Substitutions in a minibinder against a bacterial DNA helicase

The target is a bacterial DNA helicase, or possibly one domain of it.

Target sequence: MRKYGRVSEVDSENLMYAVIREVLSESDYSKYDVVMHVPLRMILSDLTKLNTRELSFATNHLTHVDFLIFSRLTHQPILVVEVDGFAYHNNEKQRERDQVKNAVLEKYNVPILRLSTVGSGEKQKLISALESMNVT

Starting binder sequence: MSDIAELIKDFAEIWARKIGNPELFDKYIDEITEAAEELAKTKDVDEFIRKFKELADKAISKRGLSAEEVEEAKRYFENQAKAFLIYFMNN

In silico complex, binder last:
Amino acid sequence: MRKYGRVSEVDSENLMYAVIREVLSESDYSKYDVVMHVPLRMILSDLTKLNTRELSFATNHLTHVDFLIFSRLTHQPILVVEVDGFAYHNNEKQRERDQVKNAVLEKYNVPILRLSTVGSGEKQKLISALESMNVT
Amino acid sequence: MSDIAELIKDFAEIWARKIGNPELFDKYIDEITEAAEELAKTKDVDEFIRKFKELADKAISKRGLSAEEVEEAKRYFENQAKAFLIYFMNN
């Protein structure tokens, strides 16, 4: 049992974390840091923009993002990164929850990037996302 | 105030599930709740973070974890301390 349960989600998150840390170690991106498993409500600065359904979703204790890249200087949220390795729970309810999560993040202008641990070029996808948010 | 206590309790529950021992959370729920509510009264951000890490260290030391498991647990709670900093600085 150890061989299969531990290889799935935990290994995927650890691999993606390492990819993110590697990118952020480069001088162009050293102004950012990353945190894992952040409750959605902790990312939102002001809940008054949310309707009742969105508010209930955002404050639900099970509602998290996989990774949040944030500014070291301001502690402002910059980019949410989600790992496509959670297909074990991929059903109609999960798709609906993902849709609400995307809508909430969009209302707060926090971009979301979905990456796959089986894809190639994930490092470059992250770099491209960070460059598209260019503050210069 | 109670929102912060709920976040602390949520982090403890998620930790217990991640280490494959969800019964750990249920076993200590009353103790966890009392500690979370007391910590949530702390207004100073630096003092809050220090106390949060102390609470985590106590929880970790009670479990008889291997050295590797202790380090993993410390990384998890250091990560959640960062989440609280983001939260306080944006609210």
């Amino acid at each position: 049992m150890r061989k299969y349960g531990r290889v799935s989600e935990v290994d995927s998150e650890n691999l993606m974390y390492a990819v993110i840390r590697e990118v952020l170690s480069e001088s162009d991106y050293s102004k950012y840091d990353v945190v894992m498993h952040v409750p959605l409500r902790m990312i939102l600065s002001d809940l008054t923009k949310l309707n009742t359904r969105e508010l209930s979703f955002a404050t639900n204790h099970l509602t998290h993002v996989d990774f949040l890249i944030f500014s070291r200087l301001t502690h402002q949220p910059i980019l949410v990164v989600e790992v496509d390795g959670f297909a074990y729970h991929n059903n109609e309810k999960q798709r609906e929850r993902d849709q609400v999560k995307n809508a909430v993040l969009e209302k707060y202008n926090v971009p979301i990037l979905r990456l796959s641990t089986v894809g190639s070029g994930e490092k470059q996808k992250l770099i491209s996302a960070l460059e598209s948010m260019n503050v210069t | 105030m109670s929102d912060i206590a709920e976040l602390i309790k949520d982090f403890a529950e998620i930790w217990a599930r991640k280490i494959g021992n969800p019964e750990l959370f249920d076993k200590y729920i009353d103790e966890i709740t009392e500690a979370a509510e007391e910590l949530a009264k702390t207004k100073d951000v630096d003092e809050f973070i220090r106390k949060f890490k102390e609470l985590a260290d106590k929880a970790i030391s009670k479990r008889g974890l291997s050295a590797e498991e202790v380090e993993e647990a410390k990384r998890y709670f250091e990560n959640q301390a960062k989440a609280f900093l983001i939260y306080f600085m944006n609210n």

The target's site combines strand residues such as Asp33, Val35 and Phe70, a short helix bearing Arg41 and Met42, and loops carrying Pro39, His61 and His75. The 91-residue binder meets it with helices 1 and 4. All structures and binding effects here are computed, not measured, and may be mistaken. Each variant is made from the running best, initially the starting design, and compared with it.

1. Glu6Met/Ile86Glu/Asn90Leu is predicted to diminish binding greatly, and yields no reliable pose. In the starting binder, Glu6 only grazes target Arg41, Ile86 rests on target Leu68 and Phe70, and Asn90 hydrogen-bonds to the target's His75 backbone. Placing a carboxylate against that hydrophobic pair is a plausible cost, although the three substitutions cannot be separated.

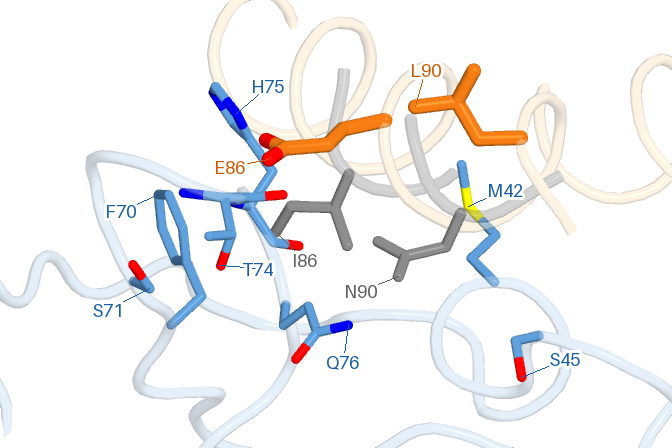
Ile86Glu and Asn90Leu overlaid on the earlier pose near target Phe70 and His75, with old side chains gray, new ones orange and target residues blue. Each close-up shows one of several predicted models, with close polar atoms joined by dashes; the discussion ignores those that don't recur across predictions.

2. Lys18Leu/Ala83Gly/Tyr87Asn comes out far behind in the prediction, with no dependable placement. Binder Lys18 had lain against target His37, and Ala83 and Tyr87 against target Met42. Shrinking both helix 4 residues probably strips cover from the methionine, and glycine may also loosen the helix.

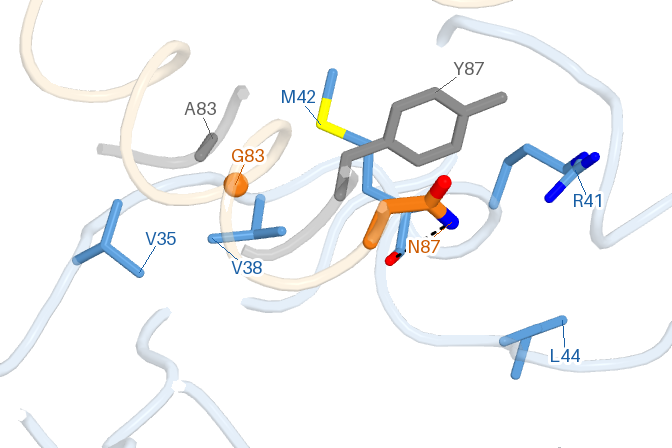
Tyr87Asn and Ala83Gly near target Val38, Arg41 and Met42.

3. With Ala83Thr/Ile86Pro, predicted binding is about unchanged. The binder docks differently: position 83 moves from target Met42 to Asp33 and Phe70, while Pro86 has no lasting contact to replace those of isoleucine. Because the pose changes, this says little about whether the original arrangement tolerates either residue. The starting design stays.

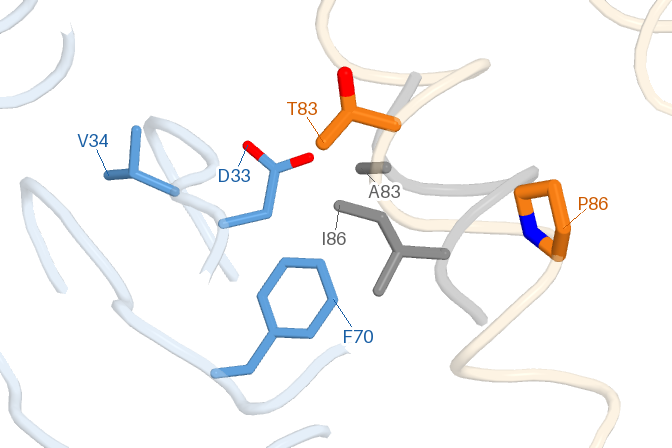
Ala83Thr and Ile86Pro near target Asp33, Val34 and Phe70, with the old binder overlaid on the new pose.

4. For Leu7Gln/Tyr87His, the predicted effect is negative. Binder Leu7 had spanned target Pro39, Arg41 and Met42, whereas glutamine reaches only Met42. His87 stays on Met42 and adds a hydrogen bond to its backbone. That bond and some new packing elsewhere apparently fail to repay the loss of nonpolar surface over this patch.

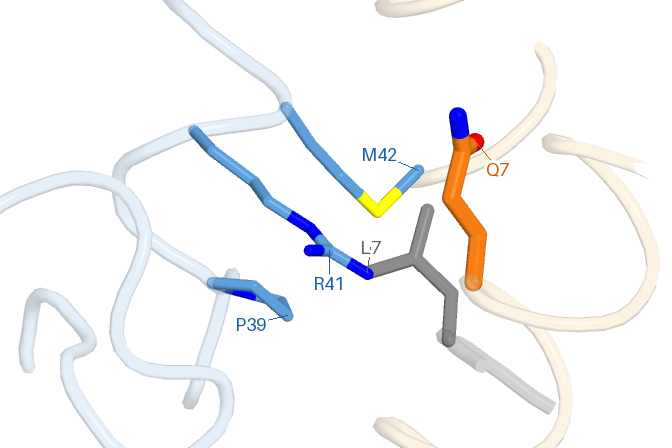
Leu7Gln beside target Pro39, Arg41 and Met42.

5. Glu6Arg/Asn90His finishes level in the prediction. Binder position 6 trades a glancing contact with target Arg41 for one with His61. His90 keeps the hydrogen bond to the target's His75 backbone, adds one to that of Gln76, and lies along the loop through Pro77. The richer contacts bring no net gain, and the pair is not kept.

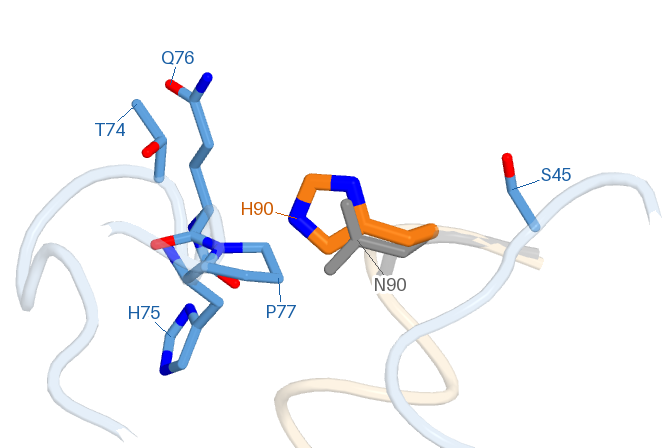
Asn90His beside target His75, Gln76 and Pro77.

6. Leu24Glu is predicted to boost binding and becomes the running best. This helix 2 position has no persistent target contact with either side chain, although binder Asp3 now packs against target Arg41. The effect may be indirect, through the binder's own structure or charge, but the contacts do not establish a cause.

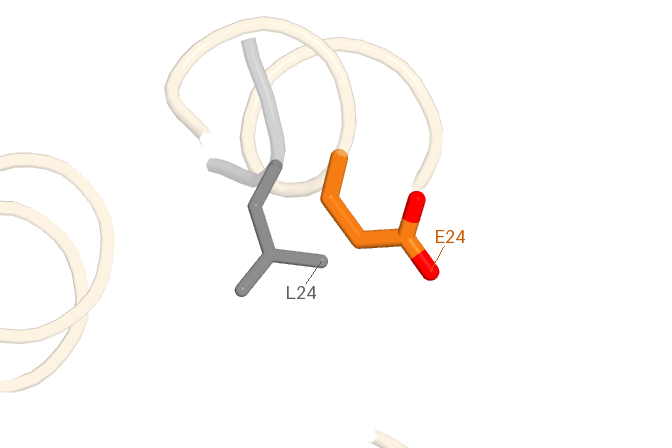
Leu24Glu, with the old binder overlaid on the new pose and no target residue near enough to draw.

7. Ile29Gln makes no appreciable difference to predicted binding and is set aside. It also sits in helix 2, away from the target. Binder Asp3 and Leu7 both stop packing on target Arg41, which suggests that this packing alone does not decide the outcome.

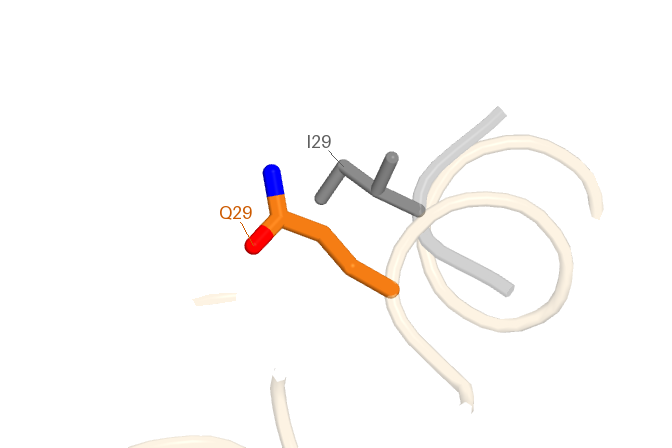
Ile29Gln, with no target residue within drawing distance.

8. Predicted binding is much weaker with Glu6Thr/Tyr87Gln, and no trustworthy pose emerges. Binder Glu6 had merely brushed target His61, while Tyr87 covered target Met42. Losing the aromatic ring is the likelier cause, since a polar amide is a poor partner for methionine. Variants 2 and 4 agree, though none changes Tyr87 alone.

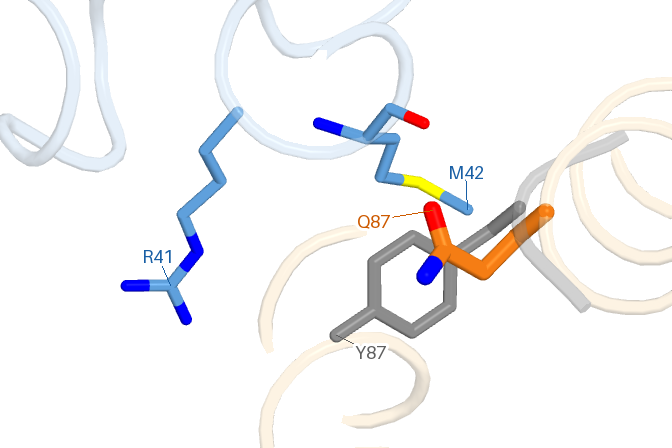
Tyr87Gln near target Arg41 and Met42.

9. Arg75Leu/Met89Ala falls behind in the prediction. In helix 4, Leu75 reaches target Gly5 where arginine had no stable contact, and Ala89 still touches target His75. Binder Asn91 gains hydrogen bonds to target Arg41 and the Leu44 backbone. However, binder Phe11 leaves target Pro39 and Met42, and Leu7 leaves Arg41, so the gains at the edges may cost central packing.

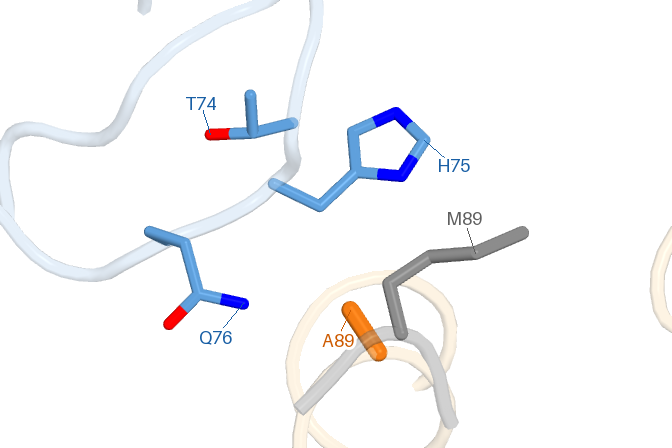
Met89Ala beside target Thr74, His75 and Gln76.

10. Tyr76Asp/Phe84Val is predicted to diminish binding. The binder takes another pose, in which position 76, previously free of the target, meets its Tyr17. Binder Phe84 had packed against target Met42, but valine only skims Val35. The shorter side chain may be unable to support the original fit.

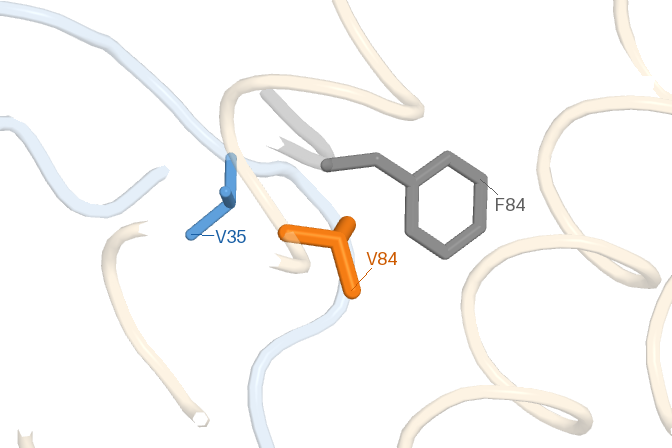
Phe84Val near target Val35, with the old binder overlaid on the new pose.

11. The predicted effect of Glu6Met/Phe11Leu is strongly negative. The pose changes, Met6 makes no regular contact, and Leu11 just grazes target Met36. Binder Phe11 had covered target Pro39 and Met42, both good partners for an aromatic face. Its loss is the natural suspect, although Glu6Met also appears in variant 1 and cannot be cleared.

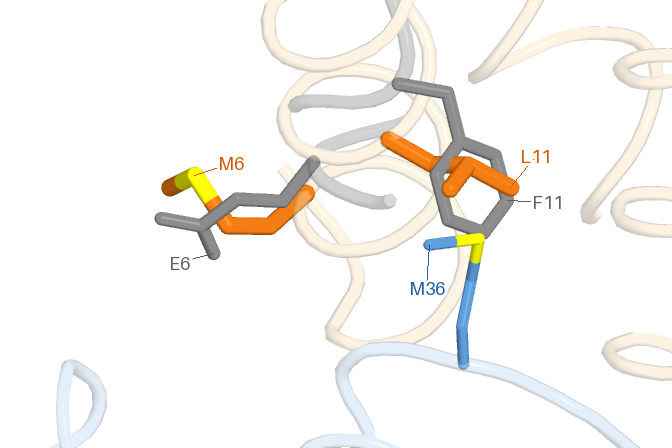
Phe11Leu and Glu6Met with target Met36, the old binder overlaid on the new pose.

12. Asn79Pro/Lys82Arg leaves predicted binding far weaker. Binder Asn79 had packed on target Val35 and Met36 and hydrogen-bonded to the Met36 backbone, while Lys82 formed a salt bridge with target Asp33. In the altered pose, Pro79 brushes target Tyr17 and Arg21, and Arg82 finds no steady partner. Proline cannot donate that hydrogen bond and tends to distort helices, which may explain why the salt bridge goes despite the conserved charge.

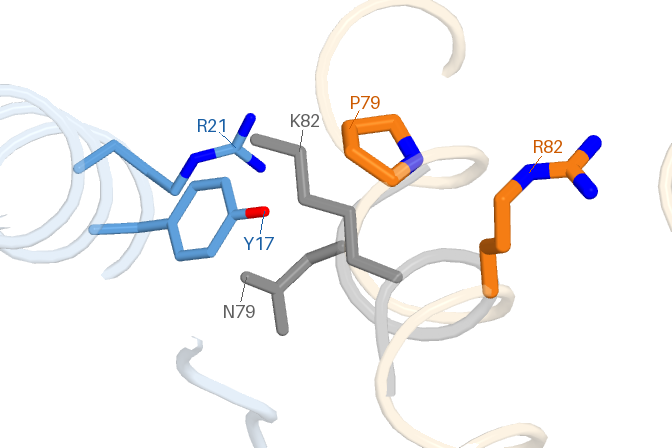
Lys82Arg and Asn79Pro with target Tyr17 and Arg21, the old binder overlaid on the new pose.

13. Asp10Ser/Lys53Asp/Asn90Leu comes out ahead in the prediction, and all three are carried forward. The pose shifts. Binder Ser10 hydrogen-bonds to the target's His61 backbone and packs on Pro39 as well as His61. Leu90 gives up the bond to the target's His75 backbone for packing on Ile43, Ser45 and Pro77, a largely nonpolar surface suited to leucine. Position 53, in helix 3, stays off the interface. Binder Phe11 also gains target Val38, and binder Glu13 bonds to His61. The credit cannot be divided, but Leu90 now looks less likely to explain variant 1.

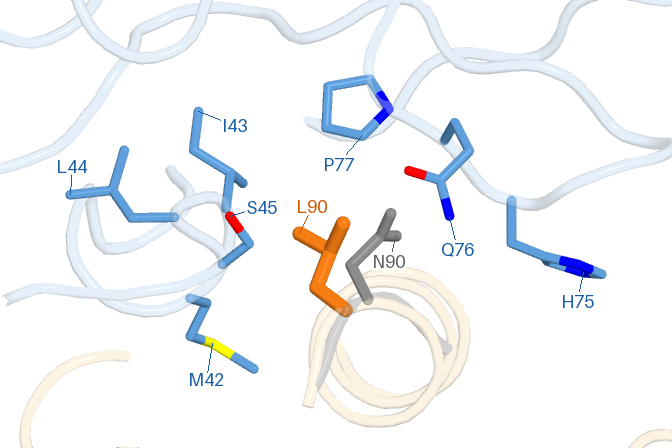
Asn90Leu beside target Ile43, Ser45, His75 and Pro77.

14. Phe11Trp has a negative predicted effect. Tryptophan retains the contacts with target Val38, Pro39 and Met42 and adds a hydrogen bond to the His37 backbone, but binder Ala83 loses Met42. The larger ring may crowd the region where the two binder helices meet the target.

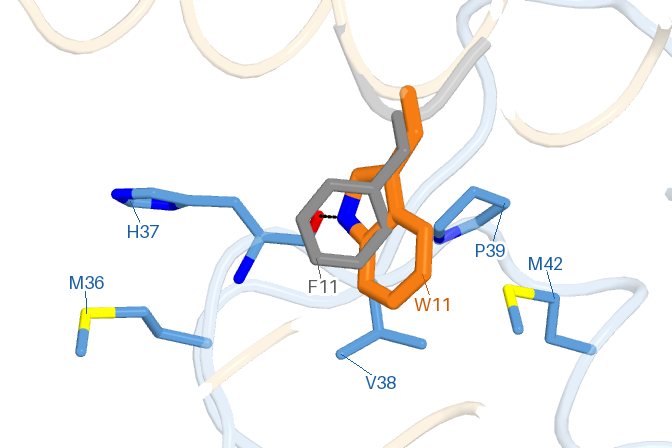
Phe11Trp among target His37, Val38, Pro39 and Met42.

15. Predicted binding is weaker with Ala83Ser. Alanine had touched target Val38 and Met42, while serine keeps only Met42. Binder Phe11 also loses Val38, and Ser10 loses its packing and backbone hydrogen bond at target His61. In this pose, a hydroxyl seems ill suited to so nonpolar a spot.

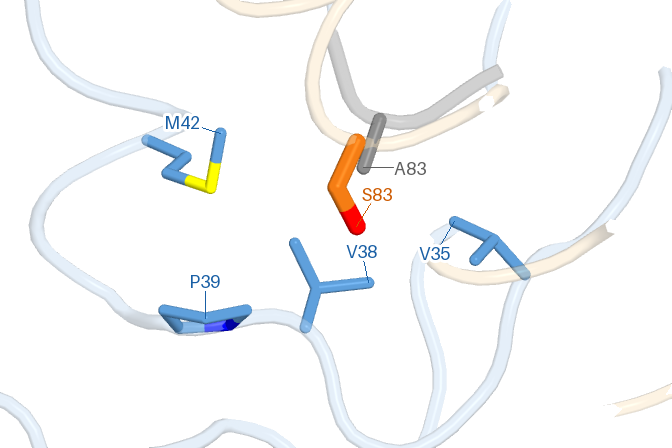
Ala83Ser near target Val38, Pro39 and Met42.

16. Asp3Glu/Asp46Glu is predicted to boost binding, giving a new running best. Binder position 3 forms a salt bridge with target Arg41 both before and after, and position 46 in helix 3 remains out of contact. Binder Leu90 adds target Leu44, and Asn91 hydrogen-bonds to target Arg41 and the Leu44 backbone. Glutamate's longer reach may let the binder's C-terminus settle while helix 1 holds its place, though neither substitution is tested alone.

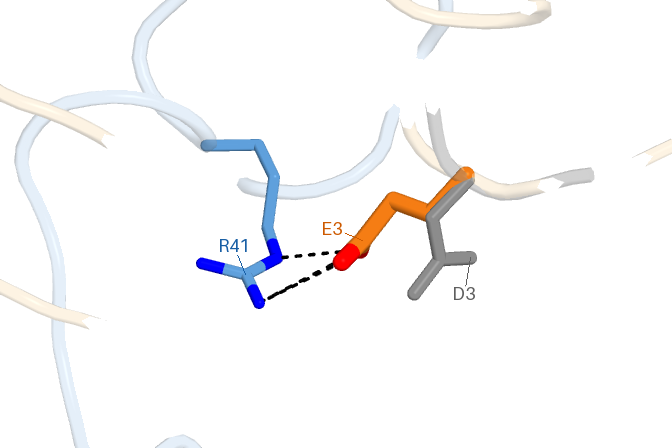
Asp3Glu beside target Arg41.

17. With Ile86Val, the predicted effect is neutral, and isoleucine is retained. Valine preserves the packing on target Phe70, His75 and Pro77 and also touches Leu68. Either branched hydrophobic residue appears to fit.

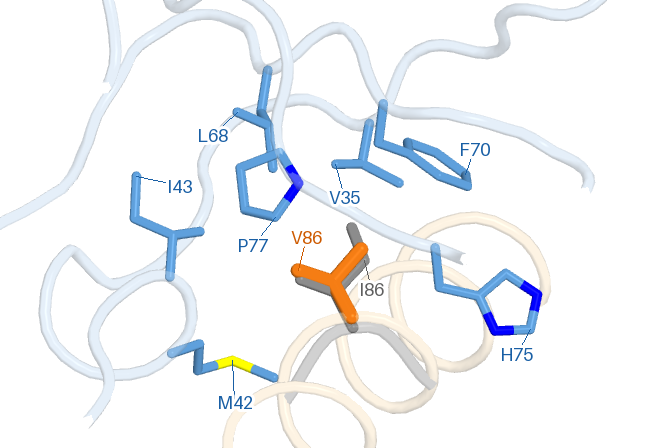
Ile86Val among target Leu68, Phe70, His75 and Pro77.

18. Ser10Arg/Ala83Met/Phe84Leu ends up far behind in the prediction. Binder Arg10 still lies on target His61 but lacks serine's hydrogen bonds. Met83 spreads beyond target Val38 and Met42 to Val35 and Pro39, while Leu84 hardly reaches Met42 and binder Phe11 loses Val38. Crowding at 83, a smaller side chain at 84 and the lost bonds could all contribute.

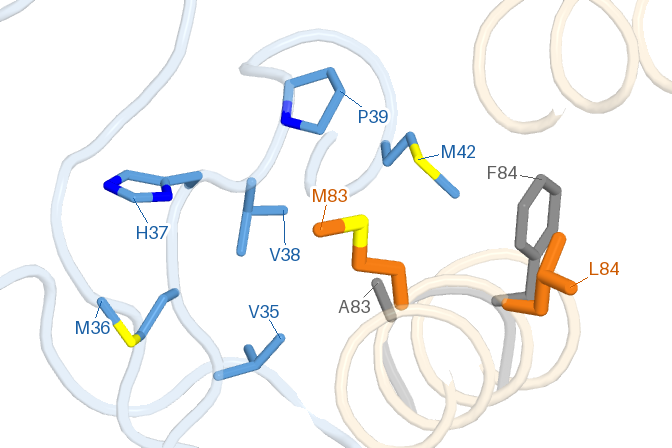
Ala83Met and Phe84Leu near target Val35, Val38, Pro39 and Met42.

The overall best is variant 16, which carries Asp3Glu/Asp10Ser/Leu24Glu/Asp46Glu/Lys53Asp/Asn90Leu. Its predicted binding is much stronger than that of the starting design, and its interface is modelled with confidence.

Final binder sequence: MSEIAELIKSFAEIWARKIGNPEEFDKYIDEITEAAEELAKTKDVEEFIRKFDELADKAISKRGLSAEEVEEAKRYFENQAKAFLIYFMLN

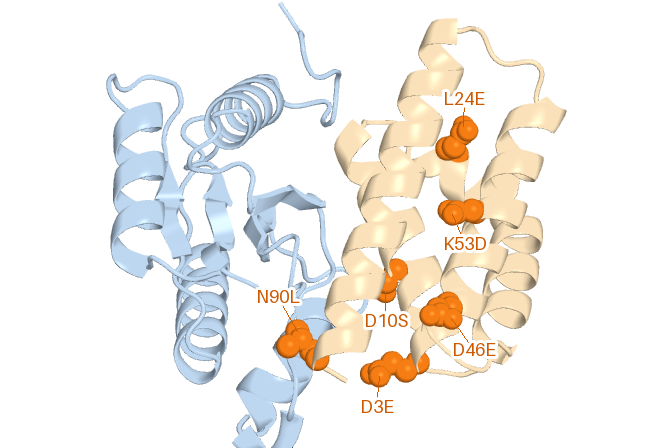
The final complex, with the target pale blue, the binder pale orange and side chains that differ from the start as orange spheres.

The predictions favor a close nonpolar fit around target Val38, Pro39 and Met42, supplied by binder Leu7, Phe11, Ala83, Phe84 and Tyr87. The clearest preferences are phenylalanine over tryptophan at 11 and alanine over serine at 83. Support for leucine at 7 and aromatic rings at 84 and 87 comes from combined substitutions. Further along helix 4, isoleucine or valine at 86 suits target Phe70 and Pro77, and the favored designs place Leu90 against target Ile43 and Pro77.

Around this center, the best model has an acidic residue at binder position 3 for target Arg41, a small hydrogen-bonding residue at 10 for His61, Asn79 for the Met36 backbone and Lys82 for Asp33. It also carries acidic substitutions away from the interface, whose role the contacts do not explain. The predictions discourage making the central side chains smaller or more polar, adding bulk between the two helices, or replacing the Asn79 and Lys82 pair with proline and arginine. An extra hydrogen bond tends not to pay when packing around target Met42 is lost.